# Reading a nanobody interface on a DUF2187 family protein

The target is a DUF2187 family protein from *Lysinibacillus*, and the binder is a nanobody of 125 residues. Residues are numbered sequentially along each chain, not by an antibody scheme.

Target sequence: MKKSTRVAKEGDIVAFTRSNFSCEGVVITVRSETVMVELQFEYAEMLGLTNNLTVVNHKNYRILRKSSLSLRDRVS

Starting nanobody sequence: QVQLVESGGGSVQAGGSLRLSCAASGRVSSRSPMAWFRQAPGKERENVAVIRGSGGSTYYAESVKGRFTISRDNAKNTVYLQMNSLKPEDTAVYYCAALVQVPIDDTPGILRPYWGQGTQVTVSS

Backbone model:
Amino acid sequence: MKKSTRVAKEGDIVAFTRSNFSCEGVVITVRSETVMVELQFEYAEMLGLTNNLTVVNHKNYRILRKSSLSLRDRVS
Amino acid sequence: QVQLVESGGGSVQAGGSLRLSCAASGRVSSRSPMAWFRQAPGKERENVAVIRGSGGSTYYAESVKGRFTISRDNAKNTVYLQMNSLKPEDTAVYYCAALVQVPIDDTPGILRPYWGQGTQVTVSS
């Protein structure tokens, strides 16, 4: 059927589940099995998470929006 | 279309009480987590209290435990903050916040944060 989403890149907005809700956050680091995602502080405080950084397995998120941070990556 | 409208702020003497209200409209439901935050001059905004879902758990900052009570009236779609035994350090702008499920394309709703305009609370010695 349809092919699943690729591994996210830094700056992508991803959706994943925390506390039985779908949340969104920005990928800040990509590892072989996981991404580190930064949440807006409201999510951490209002959902009872330990902090605004969380680790999500590549199987447990989907990409909502691709990054637009190409200028930082284009150093000549 | 999410609107959060705070009311009930004002000036009060130390030891007094105030009750803040946050009327929610639009897609805000009884399942939406809602909270009160506050920001004093020169300080970062901090969480004061959270209420999670209909009949859900509550959370309070240590600085307000035993003095503040958050509650929700689902019929009115309104969240309250009862503030008792007020102290000068409680002086701040108080903001209502909600995490509301908003549809994106064909996907199930994603929680997104929404904020009210804030209401000033001033506690004098």

## The site

What does the nanobody face? One side of the site is strand: Ala15, Thr17, Phe21, Ser22, Cys23, Glu24, Arg62 and Leu64. The other side is helix: Glu42, Tyr43, Glu45, Met46 and Leu47, with Gln40 and Gly48 in loops nearby. It is a mixed surface, greasy in places and charged in others.

In the starting model, the binder's CDR3 does most of the work. Its Ile110 rests against Ser22, Cys23, Glu24 and Leu64, its Leu111 bonds through the backbone to Ser22 and Tyr43, and its Arg112 forms a salt bridge with Glu24. The binder's Ala35, Val50, Ala97 and Leu99 gather around Met46.

Structures and outcomes here are all computed; nobody has measured whether any of these designs binds. Each mutant is compared with the running best, which at first is the starting design.

## CDR3 beside Arg62 and beside the helix

Q: The first mutant is S57D/P108R. Ser57, in CDR2, has no lasting contact with the target, and Pro108, in CDR3, only grazes the target's Arg62. Were the binder to carry both substitutions, how would it fare against the target relative to the running best?

A: Likely better, the prediction says, so both substitutions are carried forward. Asp57 still has no lasting contact. Arg108 now lies against Arg62, although the two carry like charges. Perhaps the longer side chain simply offers more surface, but the contacts don't settle the matter, and the two substitutions can't be credited separately.

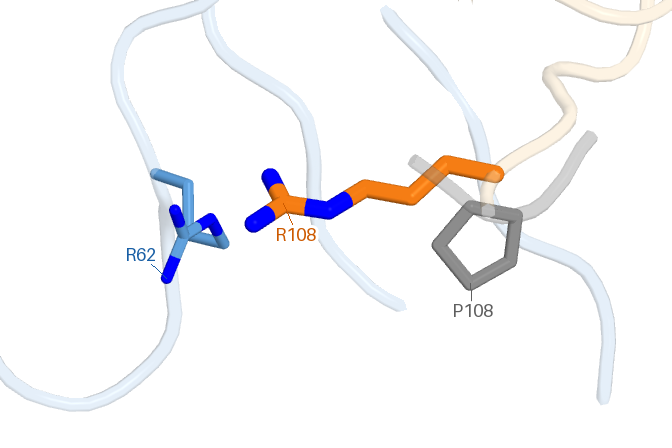
Close-up of P108R beside the target's Arg62, with the old side chain in gray, the new one in orange and the target in blue. Each close-up shows one of several predicted models, with close polar atoms joined by dashes; a bond that most other predictions lack is treated as absent in the text.

Q: Next comes V28I/P113L. Val28, in CDR1, has no steady target contact. Pro113, in CDR3, nestles against Glu42 and Tyr43 on the helix side. Classify the effect on interface affinity: enhancing, neutral or detrimental?

A: Enhancing, by prediction, and the running best now carries S57D, P108R, V28I and P113L. Ile28 remains without a contact, and Leu113 touches Gln40, Glu42, Tyr43 and Met46 only lightly. The larger changes are in the binder's framework: Arg45 gains a salt bridge with Glu42, Phe37 shifts from Phe41 to Glu42, and Trp115 loses its hydrogen bond to Glu42. The new pairing of opposite charges may help, though which substitution brings it about is unclear.

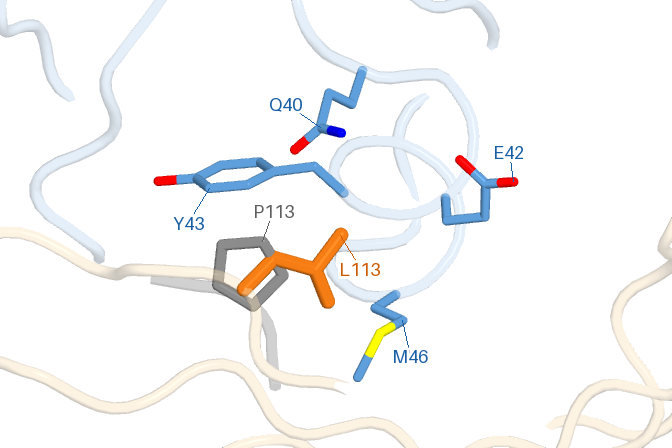
Close-up of P113L with the target's Gln40, Glu42, Tyr43 and Met46.

## CDR3 between the strand and the helix

Q: Consider R108E/L111F. Arg108 lies against Arg62. Leu111 sits against Phe21 and Tyr43, while its backbone bonds to Ser22 and Tyr43. Claim: this mutant and the running best bind the target about equally. True or false?

A: False; the variant is predicted to bind far worse, and the running best stands. The model gives no dependable placement for either new side chain. Glu108 would have suited Arg62 by charge, so charge there doesn't explain the fall. The bulkier Phe111 may fit poorly, but the pair can't be separated.

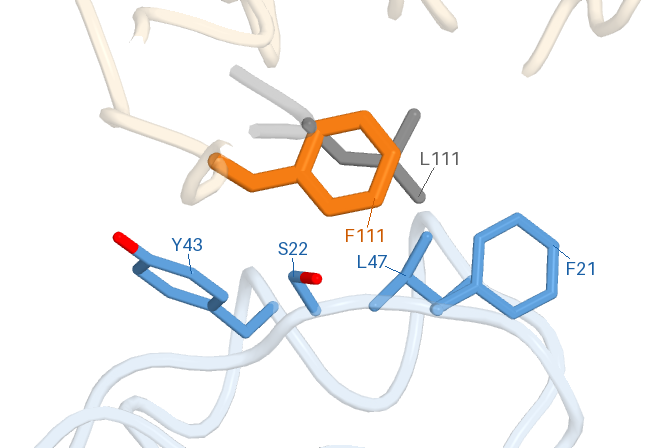
Close-up of L111F with the target's Phe21, Ser22, Tyr43 and Leu47.

Q: L111F returns, this time with a CDR1 partner: A35E/L111F. Ala35 rests on Met46, and Leu111 has the strand and helix contacts just described. Rate the mutant as positive, negative or null for affinity.

A: Negative, most likely, and by a large margin; nothing is carried forward. Again the binding arrangement can't be modelled with any assurance, so there are no new contacts to read. One plausible objection is to Glu35, a charged side chain where a small greasy one met Met46. How much each substitution contributes remains open.

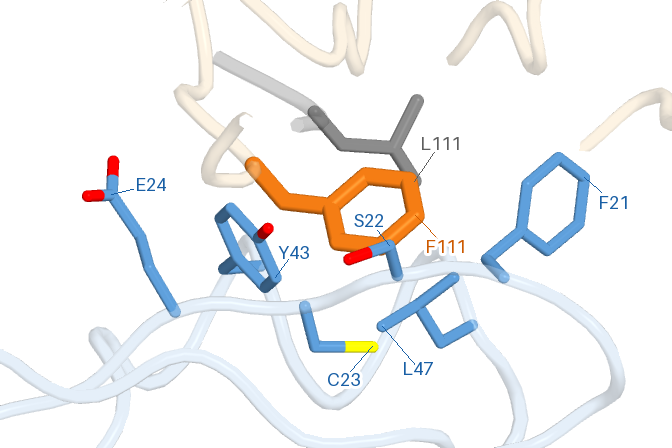
Close-up of L111F, laid onto the earlier design's pose, with the target's Phe21, Ser22, Cys23, Glu24, Tyr43 and Leu47.

Q: Now a single substitution, A98D. Ala98, in CDR3, just brushes Met46. Is predicted binding gained or reduced?

A: Reduced, and severely; the running best is unchanged. No reliable position emerges for Asp98. With nothing else altered, the loss belongs to this substitution. A likely reason is that a negative charge is a poor neighbor for greasy Met46.

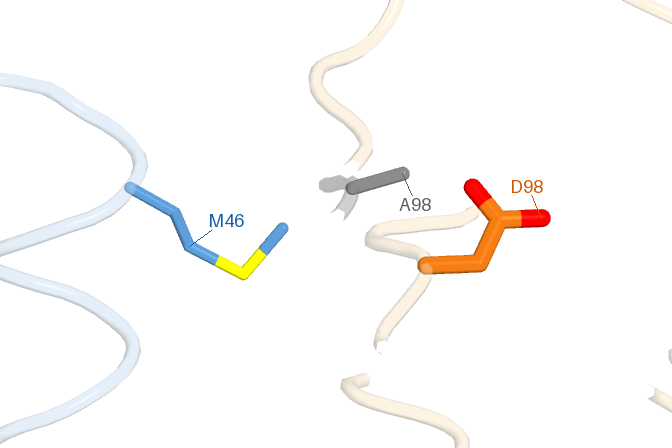
Close-up of A98D with the target's Met46.

Q: Another single substitution, I110K. Ile110 is well buried in contacts, touching Ala15, Ser22, Cys23, Glu24 and Leu64 on the strand side. Were the binder to carry lysine here, how would it fare against the target relative to the running best?

A: Likely far worse, so isoleucine stays. Lys110 keeps only Glu24, its opposite in charge, and gives up the other four neighbors. Elsewhere the binder's Gln101 picks up Phe21. The probable lesson is that one attraction between charges doesn't repay the lost greasy packing.

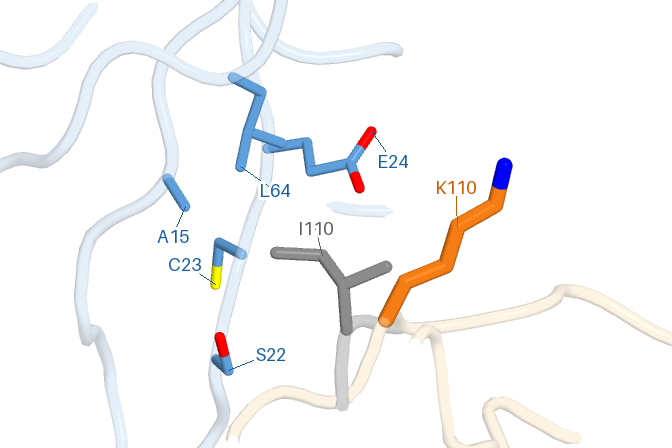
Close-up of I110K with the target's Ala15, Ser22, Cys23, Glu24 and Leu64.

Q: What about L111F/L113I? Leu111 packs against Phe21 and Tyr43 and bonds through its backbone to Ser22 and Tyr43; Leu113 lightly touches Gln40, Glu42, Tyr43 and Met46. Classify the effect on affinity: enhancing, neutral or detrimental?

A: Detrimental, strongly so by prediction, and neither substitution is kept. The model leaves both new side chains without a trustworthy location. Both replacements are still greasy, so a loss of greasy character can't be the cause; shape or size may be. Which position matters more isn't shown.

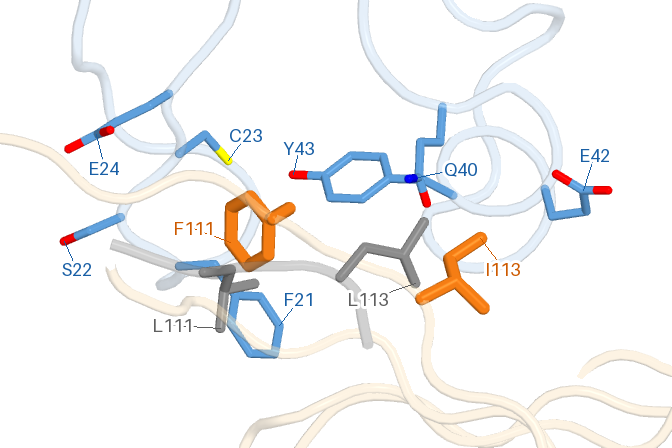
Close-up of L111F and L113I with the target's Phe21, Ser22, Cys23, Glu24, Gln40, Glu42 and Tyr43.

Q: Take L99F/L113K. Leu99, in CDR3, packs against Tyr43, Met46 and Leu47, and Leu113 has its light contacts on the helix side. Claim: this mutant binds about as well as the running best. True or false?

A: False; it is expected to bind far worse, and the running best holds. The complex can't be placed with confidence. Lys113 might have been drawn to Glu42 by charge, so the contacts of the old residues don't explain the drop, and the two substitutions stay entangled.

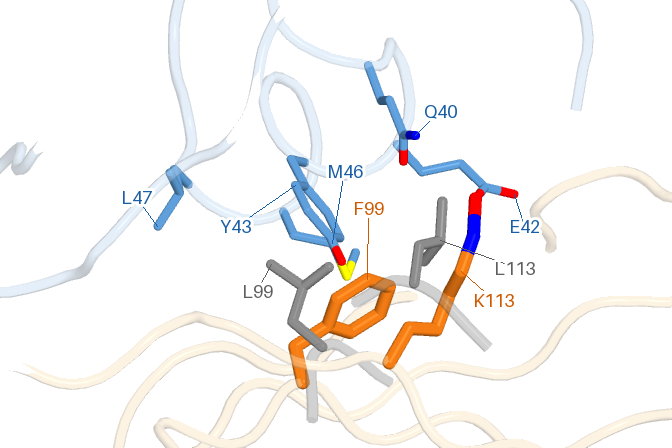
Close-up of L99F and L113K with the target's Gln40, Glu42, Tyr43, Met46 and Leu47.

## CDR3 beside Glu24 and Leu64

Q: Here is R112T, alone. Arg112, in CDR3, holds a salt bridge with Glu24. Rate the substitution as positive, negative or null for affinity.

A: Negative, most likely, and heavily; arginine is retained. Thr112 has no lasting contact with the target, and the backbone hydrogen bond from the binder's Gly109 to Ser22 disappears too. Threonine has no charge to offer Glu24, which probably accounts for much of the loss.

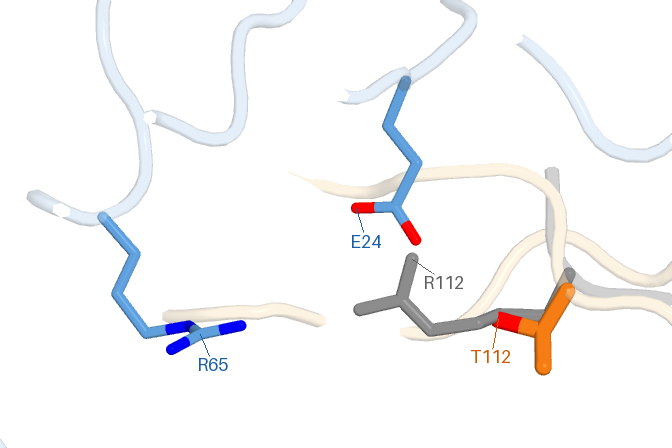
Close-up of R112T with the target's Glu24 and Arg65.

Q: In I110M/L113F, both replacements are greasy. Ile110 packs against Ala15, Ser22, Cys23, Glu24 and Leu64, while Leu113 skims Gln40, Glu42, Tyr43 and Met46. Is predicted binding gained or reduced?

A: Reduced, by a wide margin, so neither goes forward. The modelled contacts are too uncertain to describe. Since greasy character survives at both positions, it evidently isn't sufficient by itself; side-chain shape may count as well. The blame can't be divided.

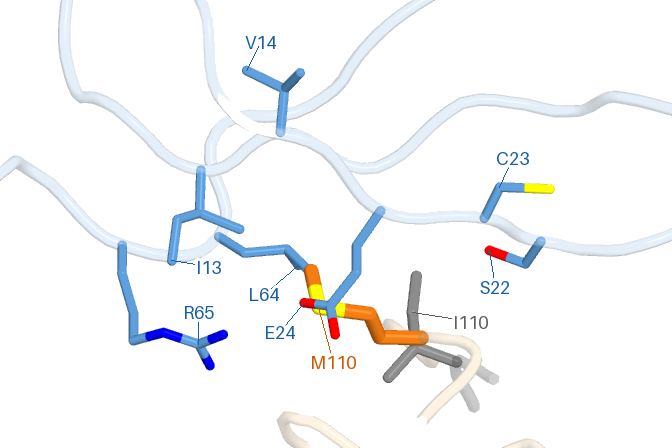
Close-up of I110M, laid onto the earlier design's pose, with the target's Ile13, Val14, Ser22, Cys23, Glu24, Leu64 and Arg65.

Q: Now I104L/I110R. Ile104, in CDR3, grazes Arg62 and Leu64, and Ile110 has its broad strand contacts. Were the binder to carry both substitutions, how would it fare relative to the running best?

A: Likely far worse, and both are set aside. Leu104 loses steady contact. Arg110 gains a salt bridge with Glu24 and still rests on Leu64, but it comes close to the like-charged Arg62 and no longer packs against Ala15, Ser22 or Cys23. That repulsion and lost packing may outweigh the new salt bridge, although I104L could contribute.

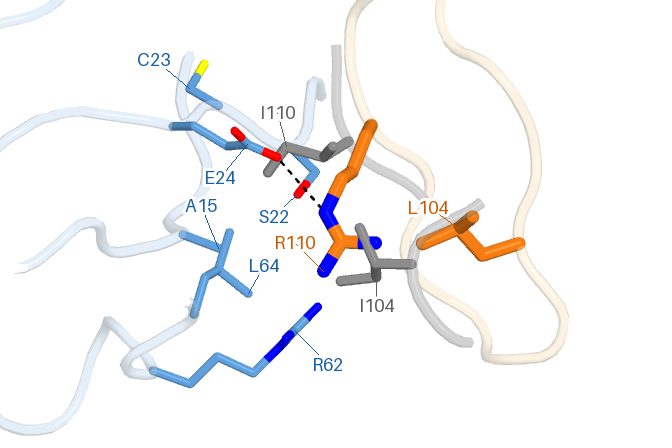
Close-up of I110R and I104L with the target's Ala15, Ser22, Cys23, Glu24, Arg62 and Leu64.

## Around Met46, and back to the strand

Q: Next, A98W/R108K. Ala98 brushes Met46; Arg108 packs against Arg62 despite the like charge. Classify the effect on affinity: enhancing, neutral or detrimental?

A: Detrimental, the prediction says, plainly but less drastically than many of the losses so far. The running best remains. Trp98, for all its size, still only brushes Met46. Lys108 stays near Arg62 without packing on it, and Leu111 loses Tyr43. The lost packing may be the cause, but neither substitution can be singled out.

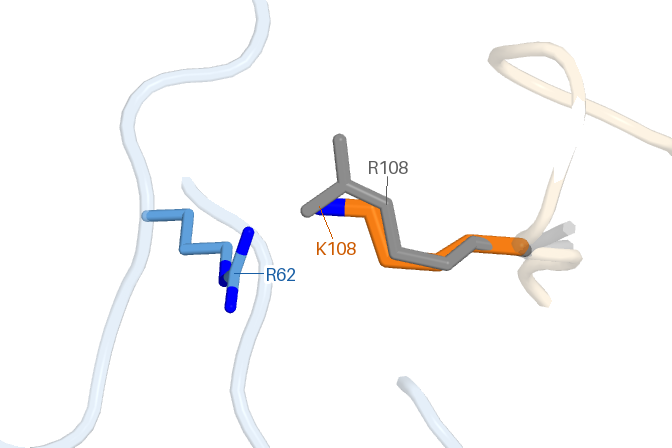
Close-up of R108K with the target's Arg62.

Q: M34V/I110K brings lysine back to position 110. Met34, in CDR1, lightly touches Met46, and Ile110 packs against Ala15, Ser22, Cys23, Glu24 and Leu64. Claim: this mutant and the running best bind about equally. True or false?

A: False; the variant is predicted to bind far worse, and nothing changes in the running best. No firm arrangement can be given for Val34 or Lys110. I110K alone already had a large predicted cost, probably from placing a charge among greasy contacts, so M34V needn't be at fault. It offers no visible rescue.

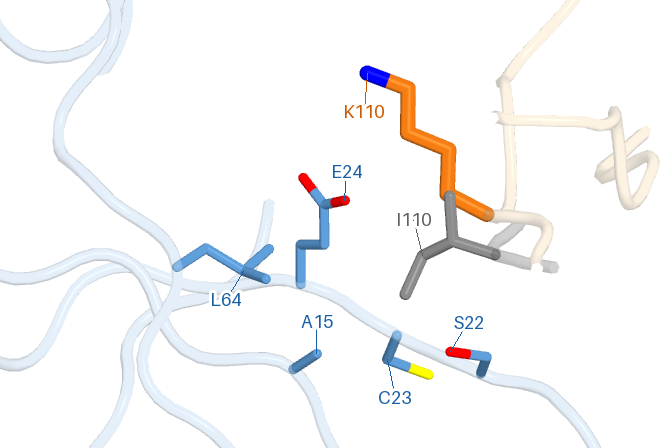
Close-up of I110K with the target's Ala15, Ser22, Cys23, Glu24 and Leu64.

Q: Consider R52W/I110L. Arg52, in CDR2, uses its side chain to hydrogen-bond the backbone of Met46 and also packs against Leu47. Ile110 has its five strand-side neighbors. Rate the mutant as positive, negative or null for affinity.

A: Negative, most likely, a plain loss rather than a large one; both old residues stay. Trp52 keeps the hydrogen bond to Met46's backbone but packs on Met46 instead of Leu47. Leu110 keeps Cys23, Glu24 and Leu64 but drops Ala15 and Ser22. That narrower packing could explain the decline, with R52W a possible partner in it.

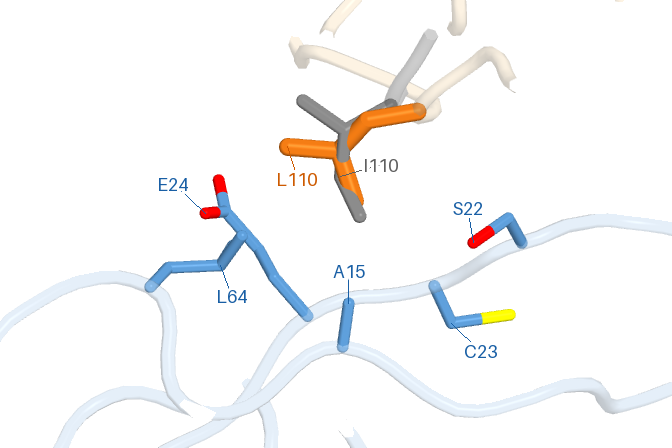
Close-up of I110L with the target's Ala15, Ser22, Cys23, Glu24 and Leu64.

Q: I104L/L111D puts an acid at position 111. Ile104 grazes Arg62 and Leu64; Leu111 packs against Phe21 and Tyr43, with backbone bonds to Ser22 and Tyr43. Is predicted binding gained or reduced?

A: Reduced, and greatly; the running best keeps both old residues. The model can't settle where the new side chains go. A negative charge is an unlikely match for a spot beside two aromatic residues, so Asp111 is a reasonable suspect, though I104L came with it.

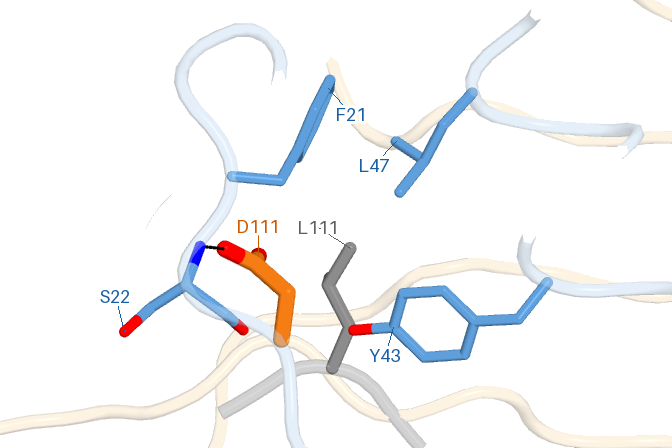
Close-up of L111D with the target's Phe21, Ser22, Tyr43 and Leu47.

Q: A97P/R112Q changes two CDR3 positions. Ala97 rests on Met46, and Arg112 pairs with Glu24 in a salt bridge. Were the binder to carry both, how would it fare against the target relative to the running best?

A: Likely far worse, so neither is adopted. The predicted complex is too unsure for its contacts to be read. Glutamine is polar but uncharged, so it can't replace the salt bridge, which agrees with the result for R112T. What A97P adds to the damage is unknown.

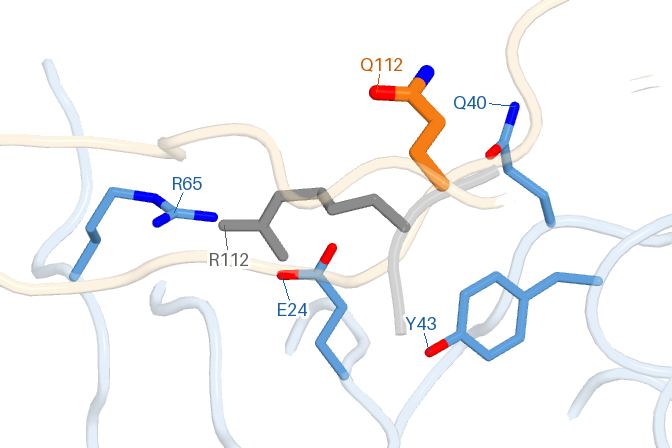
Close-up of R112Q, laid onto the earlier design's pose, with the target's Glu24, Gln40, Tyr43 and Arg65.

Q: L99F reappears in L99F/L113T. Leu99 packs against Tyr43, Met46 and Leu47; Leu113 makes light contact with Gln40, Glu42, Tyr43 and Met46. Classify the effect on affinity: enhancing, neutral or detrimental?

A: Detrimental, and strongly, according to the prediction; the running best is untouched. There is no well-supported position for either new residue. Phenylalanine is larger than leucine and may crowd the helix side, but both mutants with L99F also alter position 113, so the suspicion stays unproven.

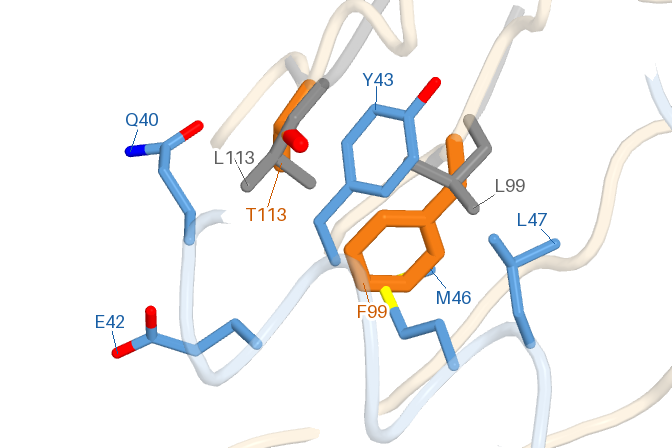
Close-up of L99F and L113T, laid onto the earlier design's pose, with the target's Gln40, Glu42, Tyr43, Met46 and Leu47.

## The CDR3 backbone beside Ser22

Q: G109P stands alone. Gly109, in CDR3, makes a backbone hydrogen bond to Ser22. Claim: this mutant and the running best bind the target about equally. True or false?

A: False; the variant is predicted to bind better, and G109P joins the running best. Yet Pro109 only skims Ser22, and the hydrogen bond is gone. Ile110 loses Ala15 and Cys23, while Gln101 gains Phe21. Arg108 is no longer close to Arg62, so relief from like-charge repulsion may help; the contacts otherwise give little account of the gain.

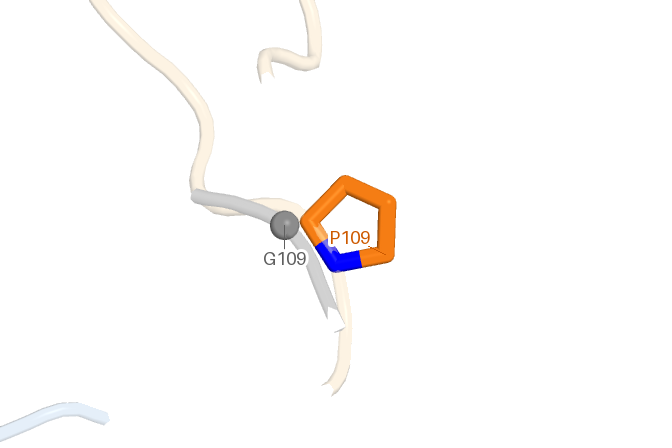
Close-up of G109P, with no target residue near enough to be drawn.

## The finished interface

The overall best is this last mutant, carrying V28I, S57D, P108R, G109P and P113L. It is predicted to be far better than the starting design, and its modelled interface earns moderate confidence.

Final nanobody sequence: QVQLVESGGGSVQAGGSLRLSCAASGRISSRSPMAWFRQAPGKERENVAVIRGSGGDTYYAESVKGRFTISRDNAKNTVYLQMNSLKPEDTAVYYCAALVQVPIDDTRPILRLYWGQGTQVTVSS

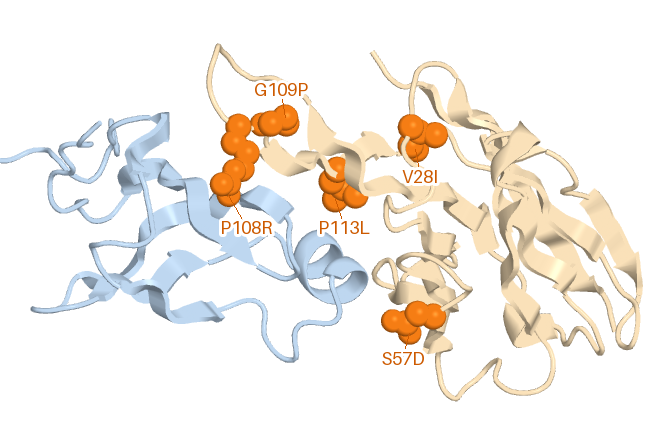
The whole final complex, with the target in pale blue, the binder in pale orange and the side chains that differ from the start as orange spheres.

## What this target wants from a binder

So what do the predictions favor? Start at the strand. Position 110 wants a greasy side chain, and isoleucine is the best of those tried: lysine alone is costly, and arginine, methionine and leucine all appear in losing pairs. Position 112 wants arginine to pair with Glu24. Threonine alone loses heavily, and glutamine does so in company.

Between strand and helix, leucine at 111 is worth keeping. Phenylalanine and aspartate both accompany large losses, though never alone. Around Met46, keep position 98 small and uncharged: aspartate fails by itself, and tryptophan brings no better contact in its losing pair. Leucine at 99, alanine at 35 and 97, and arginine at 52 also belong to the favored interface, but their replacements were tested only in pairs.

At 113, leucine arrives in a winning pair, while isoleucine, lysine, threonine and phenylalanine all arrive in losing ones. At 108, arginine is favored over glutamate and lysine, again only in combinations; in the final model it hydrogen-bonds to Thr17 and packs on Ser22. At 109, proline alone brings a gain, even without glycine's bond to Ser22. Ile28 and Asp57 show no steady contact, so their share of the credit is unknown.

What should a designer avoid? Chiefly, putting charge where greasy packing does the work, or giving up the charge that meets Glu24. And a new salt bridge shouldn't be counted as a gain until one has asked which contacts it replaces.